User: The target is a glyoxalase-like domain-containing protein from Actinomycetes.

Target sequence: MPHRSRLAVLLLDLPPAHHAAGTAFWAGATGRTAAPDPADDSWASLGSLAGGLHLEVQRTGEGTPPRWHVDVETDDVPAEVARLETLGARRLADMGSFWQMTDPAGLVFCVVGVQTGEAFERYAVAWP

Starting minibinder: GMKEYLEELVEEIKKDKEVYNILVKGGSSAFDKEFKKFAEKLEKRIGRKLSDEEYFLVYRYFRNAVRKFRKEAAEAQ

Co-folded model of the target and the binder:
Amino acid sequence: MPHRSRLAVLLLDLPPAHHAAGTAFWAGATGRTAAPDPADDSWASLGSLAGGLHLEVQRTGEGTPPRWHVDVETDDVPAEVARLETLGARRLADMGSFWQMTDPAGLVFCVVGVQTGEAFERYAVAWP
Amino acid sequence: GMKEYLEELVEEIKKDKEVYNILVKGGSSAFDKEFKKFAEKLEKRIGRKLSDEEYFLVYRYFRNAVRKFRKEAAEAQ
């Protein structure tokens, strides 16, 4: 069960009713340009922060609340899910390739595989 | 370029019954192992390492492709 993980992505979840205005606001607030993913226009990048932390916008489902969430990236999703459960996280949804979870306060986050390449190798924390 | 290589690699997976079935039926560990192979093949074709920004986009591309495989496989049942 030794494995590594880190916070890799800060995501702005915006339902359709708020997506355009919210994206424009946060692009302006951060001095960035939203770059839609050419393969999936529900995603747009606002660029990378220090440490290879990606700042992203996701268009979510109608009626869902606007929110920020984080992605935890890991080289062992089952092990990281189990570790976070010992800290009080709860599983919310099995997304197949990753897990959606809540922290003890109910904040939603995702546990995903490695998606940042060298930044993961440089900054990830090792767990026994 | 990059787009054409990505399309070729996805088509190779569709034709490789063993890999396709692993991705359709497997969990996060199978997904991560196959993604690493996919990224390495792409780097070989482009002749260089992916930048961190490219790696992130390629990961999402691969995840979207696997979601489509799973949807297609479910519809075929």

Model: All structures and binding changes here are computed predictions, unconfirmed by measurement.

User: What does Y55T+R63I do to the binder?

Model: Predicted affinity decreases sharply. Binder Tyr55 originally lies against target Gln115, Thr116 and Gly117, and binder Arg63 against target Phe98. The mutant cannot be placed reliably. Its shorter, branched side chains may fall short of those surfaces, though neither mutation is isolated.

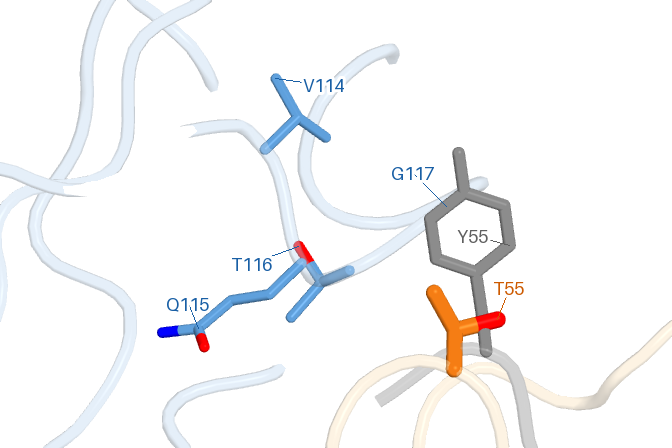
Y55T beside target Val114 to Gly117, with the old side chain gray, the new one orange and target residues blue. The close-ups each come from a single predicted structure, whose polar contacts are dashed; the description keeps to bonds found in a majority of the models.

User: What about D32L+A65Y?

Model: Computed binding goes down. Binder Asp32 only grazes target Val77 and Gly113, and binder Ala65 has no stable partner. The mutant's placement is uncertain, and these sparse contacts do not explain the loss.

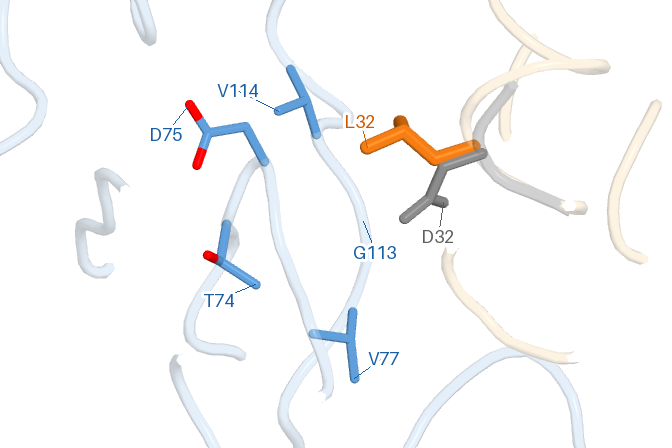
D32L near target Val77, Gly113 and Val114.

User: And D52H+F56Y?

Model: This mutant is predicted to bind better and becomes the working design. Binder Asp52 hydrogen-bonds to the backbone of target Glu118 and Ala119, whereas histidine rests against target Gly52 and Ala119. Removing a negative charge beside Glu118 may help. Binder Tyr56 keeps phenylalanine's contacts with target Val9, His54, Glu56 and Gln115. Elsewhere, binder Ser28 gains hydrogen bonds to target Asp94, while binder Tyr59 loses its bond to target Gly113. Neither mutation can be credited alone.

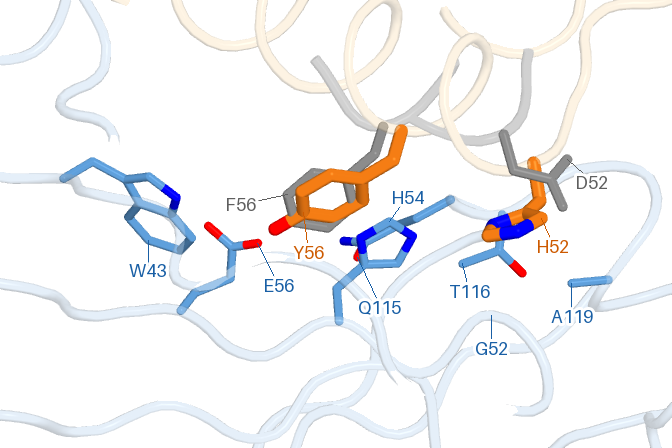
D52H+F56Y among target Gly52, His54, Glu56, Gln115 and Ala119.

User: How does F35M+Y59L compare with that?

Model: It is much less likely to bind, by the model. In the working design, binder Tyr59 packs against and hydrogen-bonds to target Gln115, while binder Phe35 brushes target Val114. No dependable pose emerges with both rings gone, perhaps partly because leucine cannot supply that hydrogen bond.

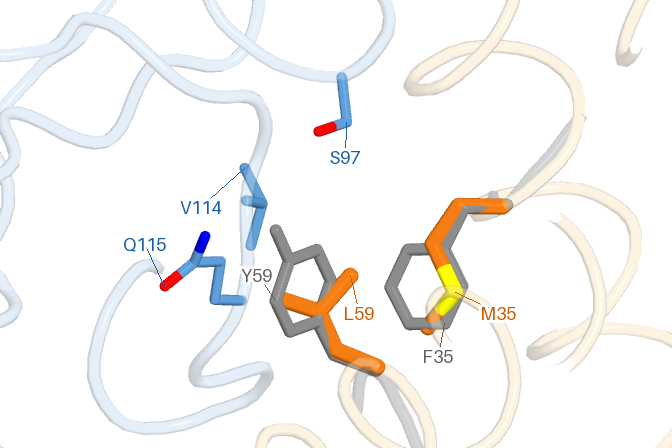
F35M+Y59L laid onto the earlier design's pose, near target Ser97, Val114 and Gln115.

User: What happens with S51E+Y56L?

Model: Computed binding drops steeply. Binder Leu56 retains the backbone hydrogen bond to target Gln115 but loses target Val9, suggesting that a ring fills this site better. Binder Glu51 loses serine's faint contact with target Glu118, possibly through charge repulsion. Binder Ser28 also lets go of target Asp94.

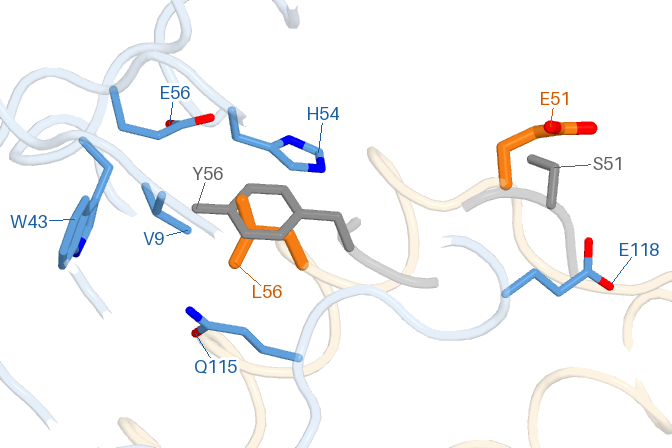
S51E+Y56L with target Val9, His54, Glu56, Gln115 and Glu118.

User: And S51Y alone?

Model: Predicted affinity decreases greatly. Serine and tyrosine at this binder loop position both just skim target Glu118, so the contacts offer no explanation. Serine often caps the start of a helix, a role it might play here for helix 4.

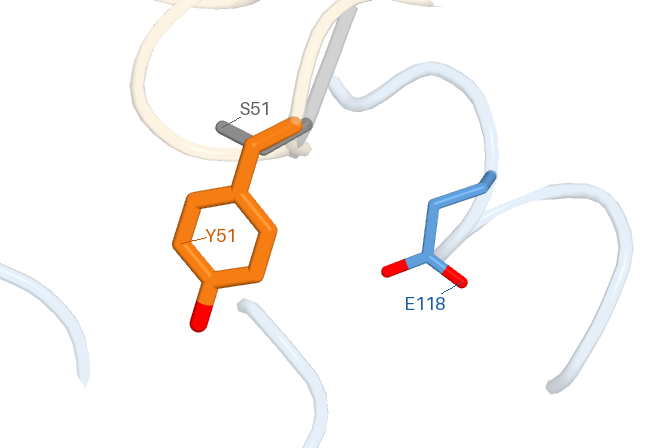
S51Y beside target Glu118.

User: What does H52R+R63N do?

Model: The mutant is predicted to bind far worse. It replaces binder His52, which sits against target Gly52 and Ala119, and binder Arg63, which now forms a salt bridge with target Asp40. Its pose is unresolved. Arginine may be too long for the first site, and neutral asparagine cannot preserve the charge pair at the second.

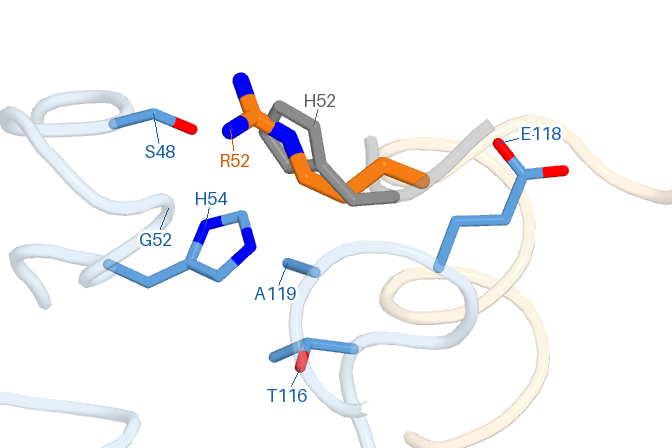
H52R near target Gly52, His54, Glu118 and Ala119.

User: How about S29T+D32S?

Model: Predicted affinity increases, and both mutations join the working design. In helix 3, binder Thr29 grazes target Pro78 as serine does, while binder Ser32 touches target Gly113 more lightly than aspartate. Binder Ser28 trades target Asp94 and Phe98 for Val77 and a backbone hydrogen bond with Gly96, and binder His52 gains target Thr116. The benefit may come from this resettling, since neither new side chain makes a firm contact.

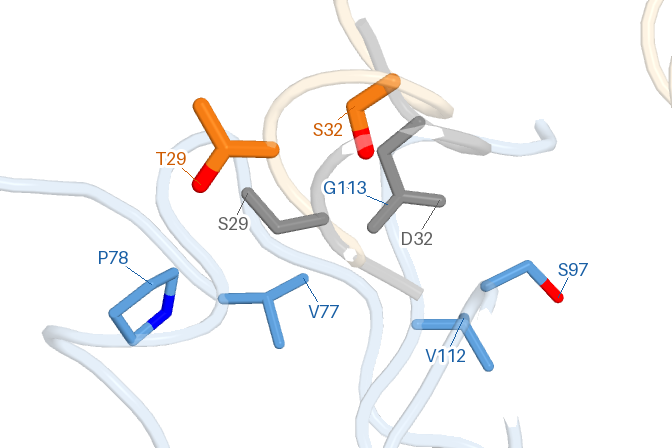
S29T+D32S near target Val77, Pro78 and Gly113.

User: What follows from F31N+E53S?

Model: Computed binding goes down a long way. Binder Phe31 normally leans on target Ser97, while binder Glu53 hydrogen-bonds to target Ser48 and lies against target His54. The smaller replacements may reach neither patch, and the model finds no convincing arrangement for them.

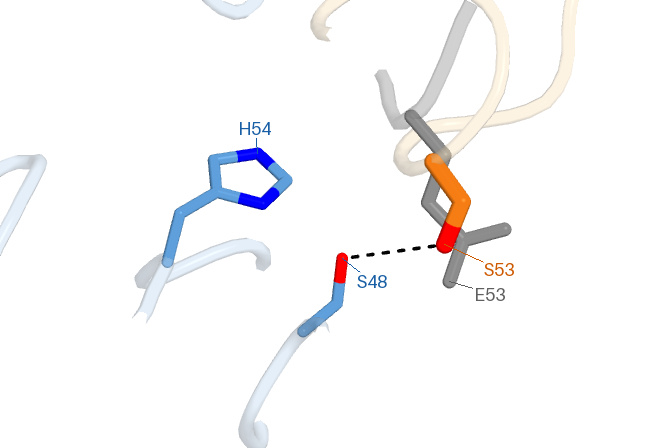
E53S beside target Ser48 and His54.

User: And G27H+H52Y?

Model: Binding becomes much less likely, by the model. Binder position 27 stays in glancing contact with target Gly96. Binder Tyr52 lies against target Gly51, Gly52, Glu118 and Ala119, but lacks histidine's hydrogen bonds to target His54 and the Glu118 backbone. Binder Ser28 and Phe31 also lose contacts. The larger ring may fit poorly, or the binder's loop may need glycine's flexibility.

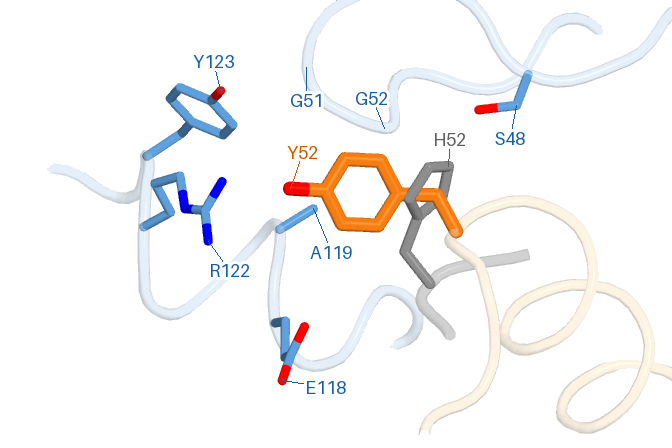
H52Y among target Gly51, Gly52, Glu118 and Ala119.

User: What about F31V+R63E?

Model: Predicted affinity falls sharply. Binder Phe31 and Arg63 cover target Ser97 and Phe98, respectively, and the mutant has no trustworthy pose. Valine offers less surface, and glutamate brings negative charge toward an acidic part of the target, so either could contribute.

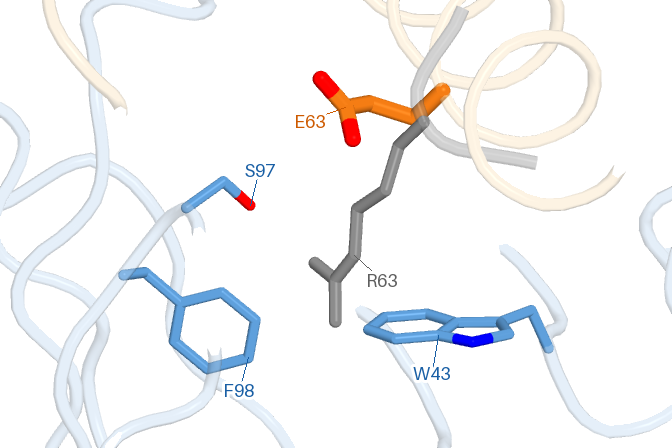
R63E near target Trp43, Ser97 and Phe98.

User: How does Y59Q fare?

Model: It is predicted to bind worse. Binder Tyr59 rests on target Gln115, whereas glutamine hydrogen-bonds to target Ser42 with the binder docked differently. The new polar contact apparently does not make up for the ring.

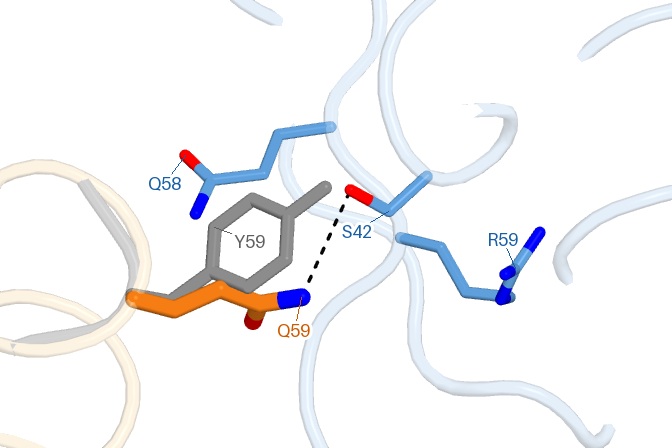
Y59Q near target Ser42, Gln58 and Arg59, with the old binder laid onto the new pose.

User: And Y55V?

Model: Computed binding goes down markedly. Binder Tyr55 spans target Val114 through Gly117, and with valine the binder has no reliable placement. This single mutation suggests that a broad ring is needed to cover that stretch of target loop.

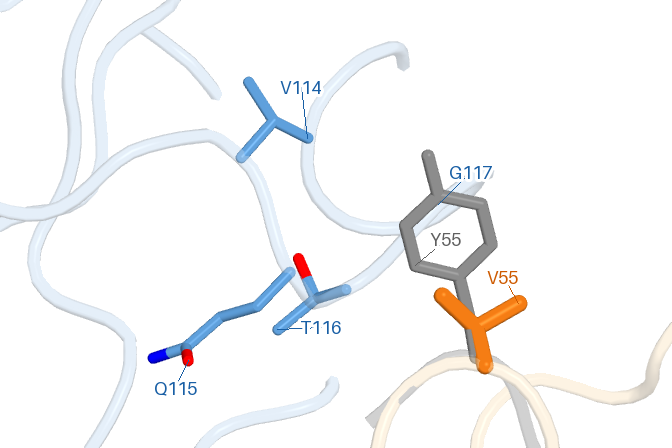
Y55V alongside target Val114, Gln115, Thr116 and Gly117.

User: What does F31L+R63P do?

Model: Predicted affinity decreases greatly. The binder side chains lying on target Ser97 and Phe98 are both replaced, and the docking becomes uncertain. Leucine lacks phenylalanine's flat face, and proline may distort helix 4 because it cannot donate a backbone hydrogen bond.

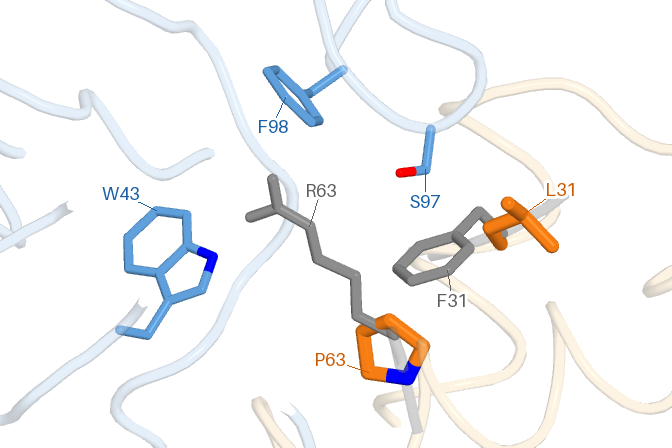
F31L+R63P with target Trp43, Ser97 and Phe98.

User: What about Y59L on its own?

Model: This mutant is predicted to bind far worse. Tyrosine's packing against target Gln115 gives way to a different pose, in which binder Leu59 scarcely reaches target Ser42. Since polar glutamine and nonpolar leucine both shift the binder, tyrosine's shape probably helps seat it.

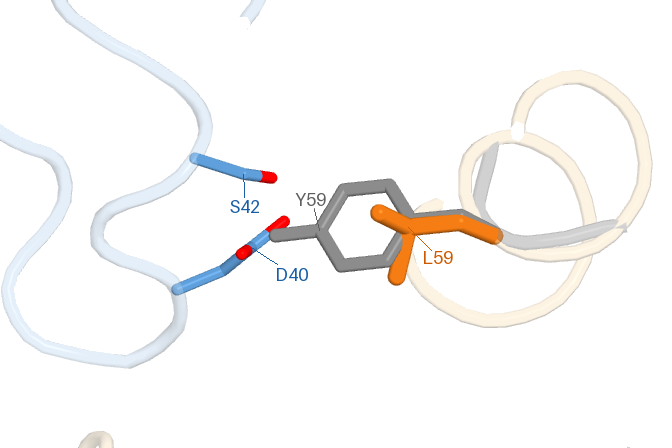
Y59L near target Asp40 and Ser42, with the old binder laid onto the new pose.

User: And H52D+Y55E?

Model: Computed binding drops heavily. Both new binder side chains hydrogen-bond to the target's loop backbone, but binder Asp52 sits close to the like charge of target Glu118 and loses histidine's bond to target His54. Binder Glu55 lacks tyrosine's contact with target Val114. Repulsion and reduced packing plausibly outweigh the added bonds.

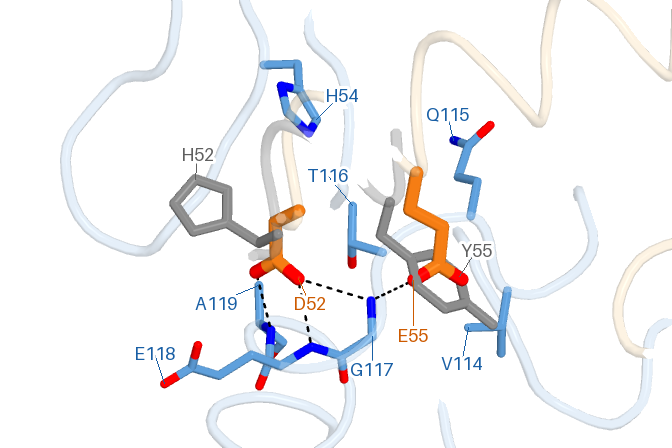
H52D+Y55E beside target His54 and Val114 to Ala119.

User: How does F35R+H52E turn out?

Model: The model makes it far less likely to bind. Binder His52 normally nestles among target Gly52, His54, Thr116, Glu118 and Ala119, while binder Phe35 only brushes target Val114. With no credible mutant pose, explanations are tentative: glutamate may repel Glu118, and arginine may disturb the binder's own packing.

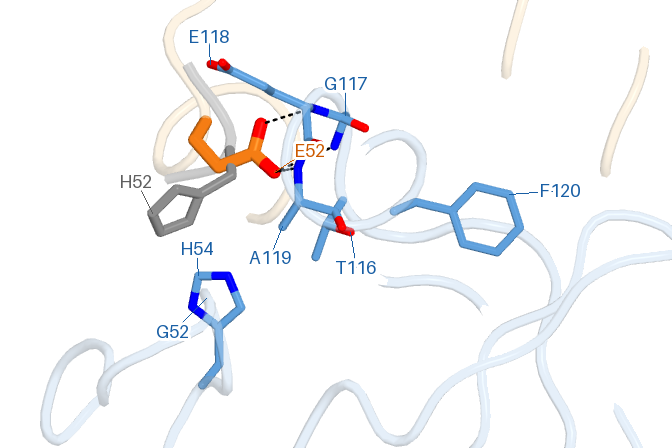
H52E among target Gly52, His54, Thr116, Glu118 and Ala119.

User: What happens with F31H+Y56H?

Model: Predicted affinity decreases steeply. Binder His31 still meets target Ser97. Binder His56 adds hydrogen bonds to target Glu56 and Gln115 but, like leucine there, loses target Val9. Binder His52 also loses its backbone bond to target Glu118. Larger, less polar rings seem preferable, although the two mutations cannot be separated.

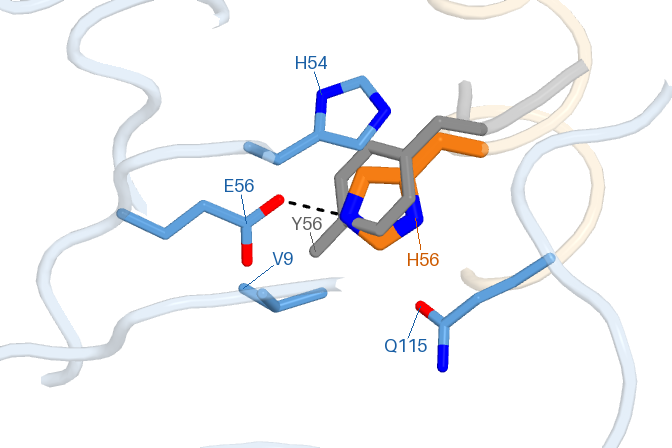
Y56H with target Val9, His54, Glu56 and Gln115.

User: And K33E?

Model: Computed binding goes up, so the working design takes on this mutation. Neither lysine nor glutamate at this helix 3 position holds a target contact. Binder Ser28 returns from target Val77 and Gly96 to Asp94 and Phe98, and binder His52 loses its hydrogen bond to target His54. The effect is presumably indirect, and the contacts do not explain it.

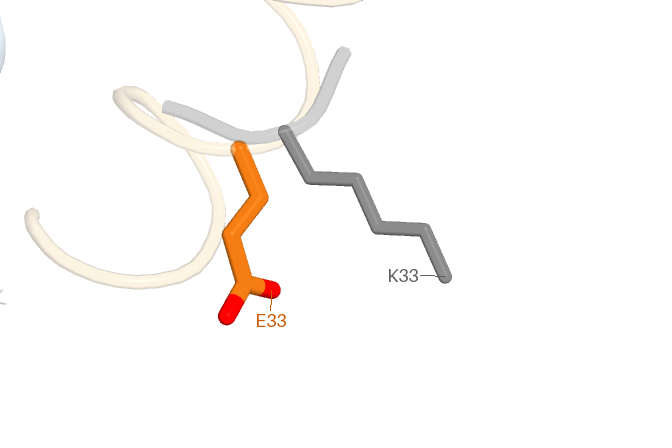
K33E, with no target residue close enough to be drawn.

User: Which design is best overall?

Model: The one carrying S29T+D32S+K33E+D52H+F56Y, which has a confidently modelled interface and is predicted to bind far better than the start.

Final sequence: GMKEYLEELVEEIKKDKEVYNILVKGGSTAFSEEFKKFAEKLEKRIGRKLSHEEYYLVYRYFRNAVRKFRKEAAEAQ

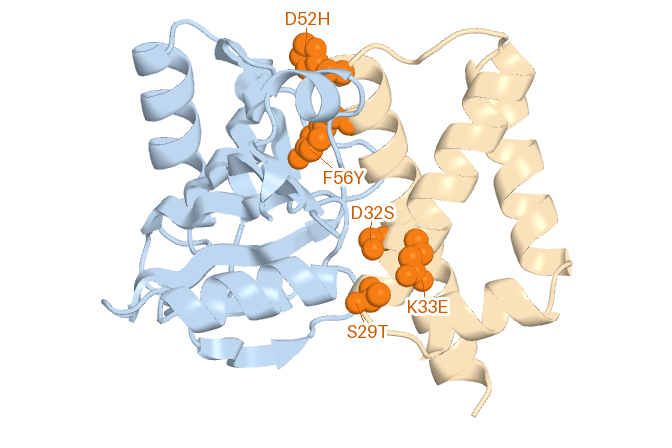
The final complex, with the target pale blue, the binder pale orange and side chains that differ from the start as orange spheres.

User: What does this target want from a binder?

Model: The predictions favor aromatic side chains on helix 4: binder Tyr55 along target Val114 to Gly117, binder Tyr59 on target Gln115, and binder Tyr56 against target His54, Glu56 and Gln115. Single mutations support the rings at 55 and 59. The preferences for a large ring at 56, histidine at 52 and binder Phe31 on target Ser97 rest on paired mutations.

Polar contacts surround this core. Binder Arg60, Asn64 and Arg67 engage the acidic patch of target Asp37 and Asp40, though none is mutated here. Binder Ser28 and Glu53 hydrogen-bond to target Asp94 and Ser48, respectively. The model also favors keeping binder Thr29, Ser32, Glu33, Ser51 and Arg63, where contacts say less.

The predictions argue against shrinking the interface rings, placing acids near target Glu118, adding bulk at binder position 51, and trading broad packing for extra hydrogen bonds.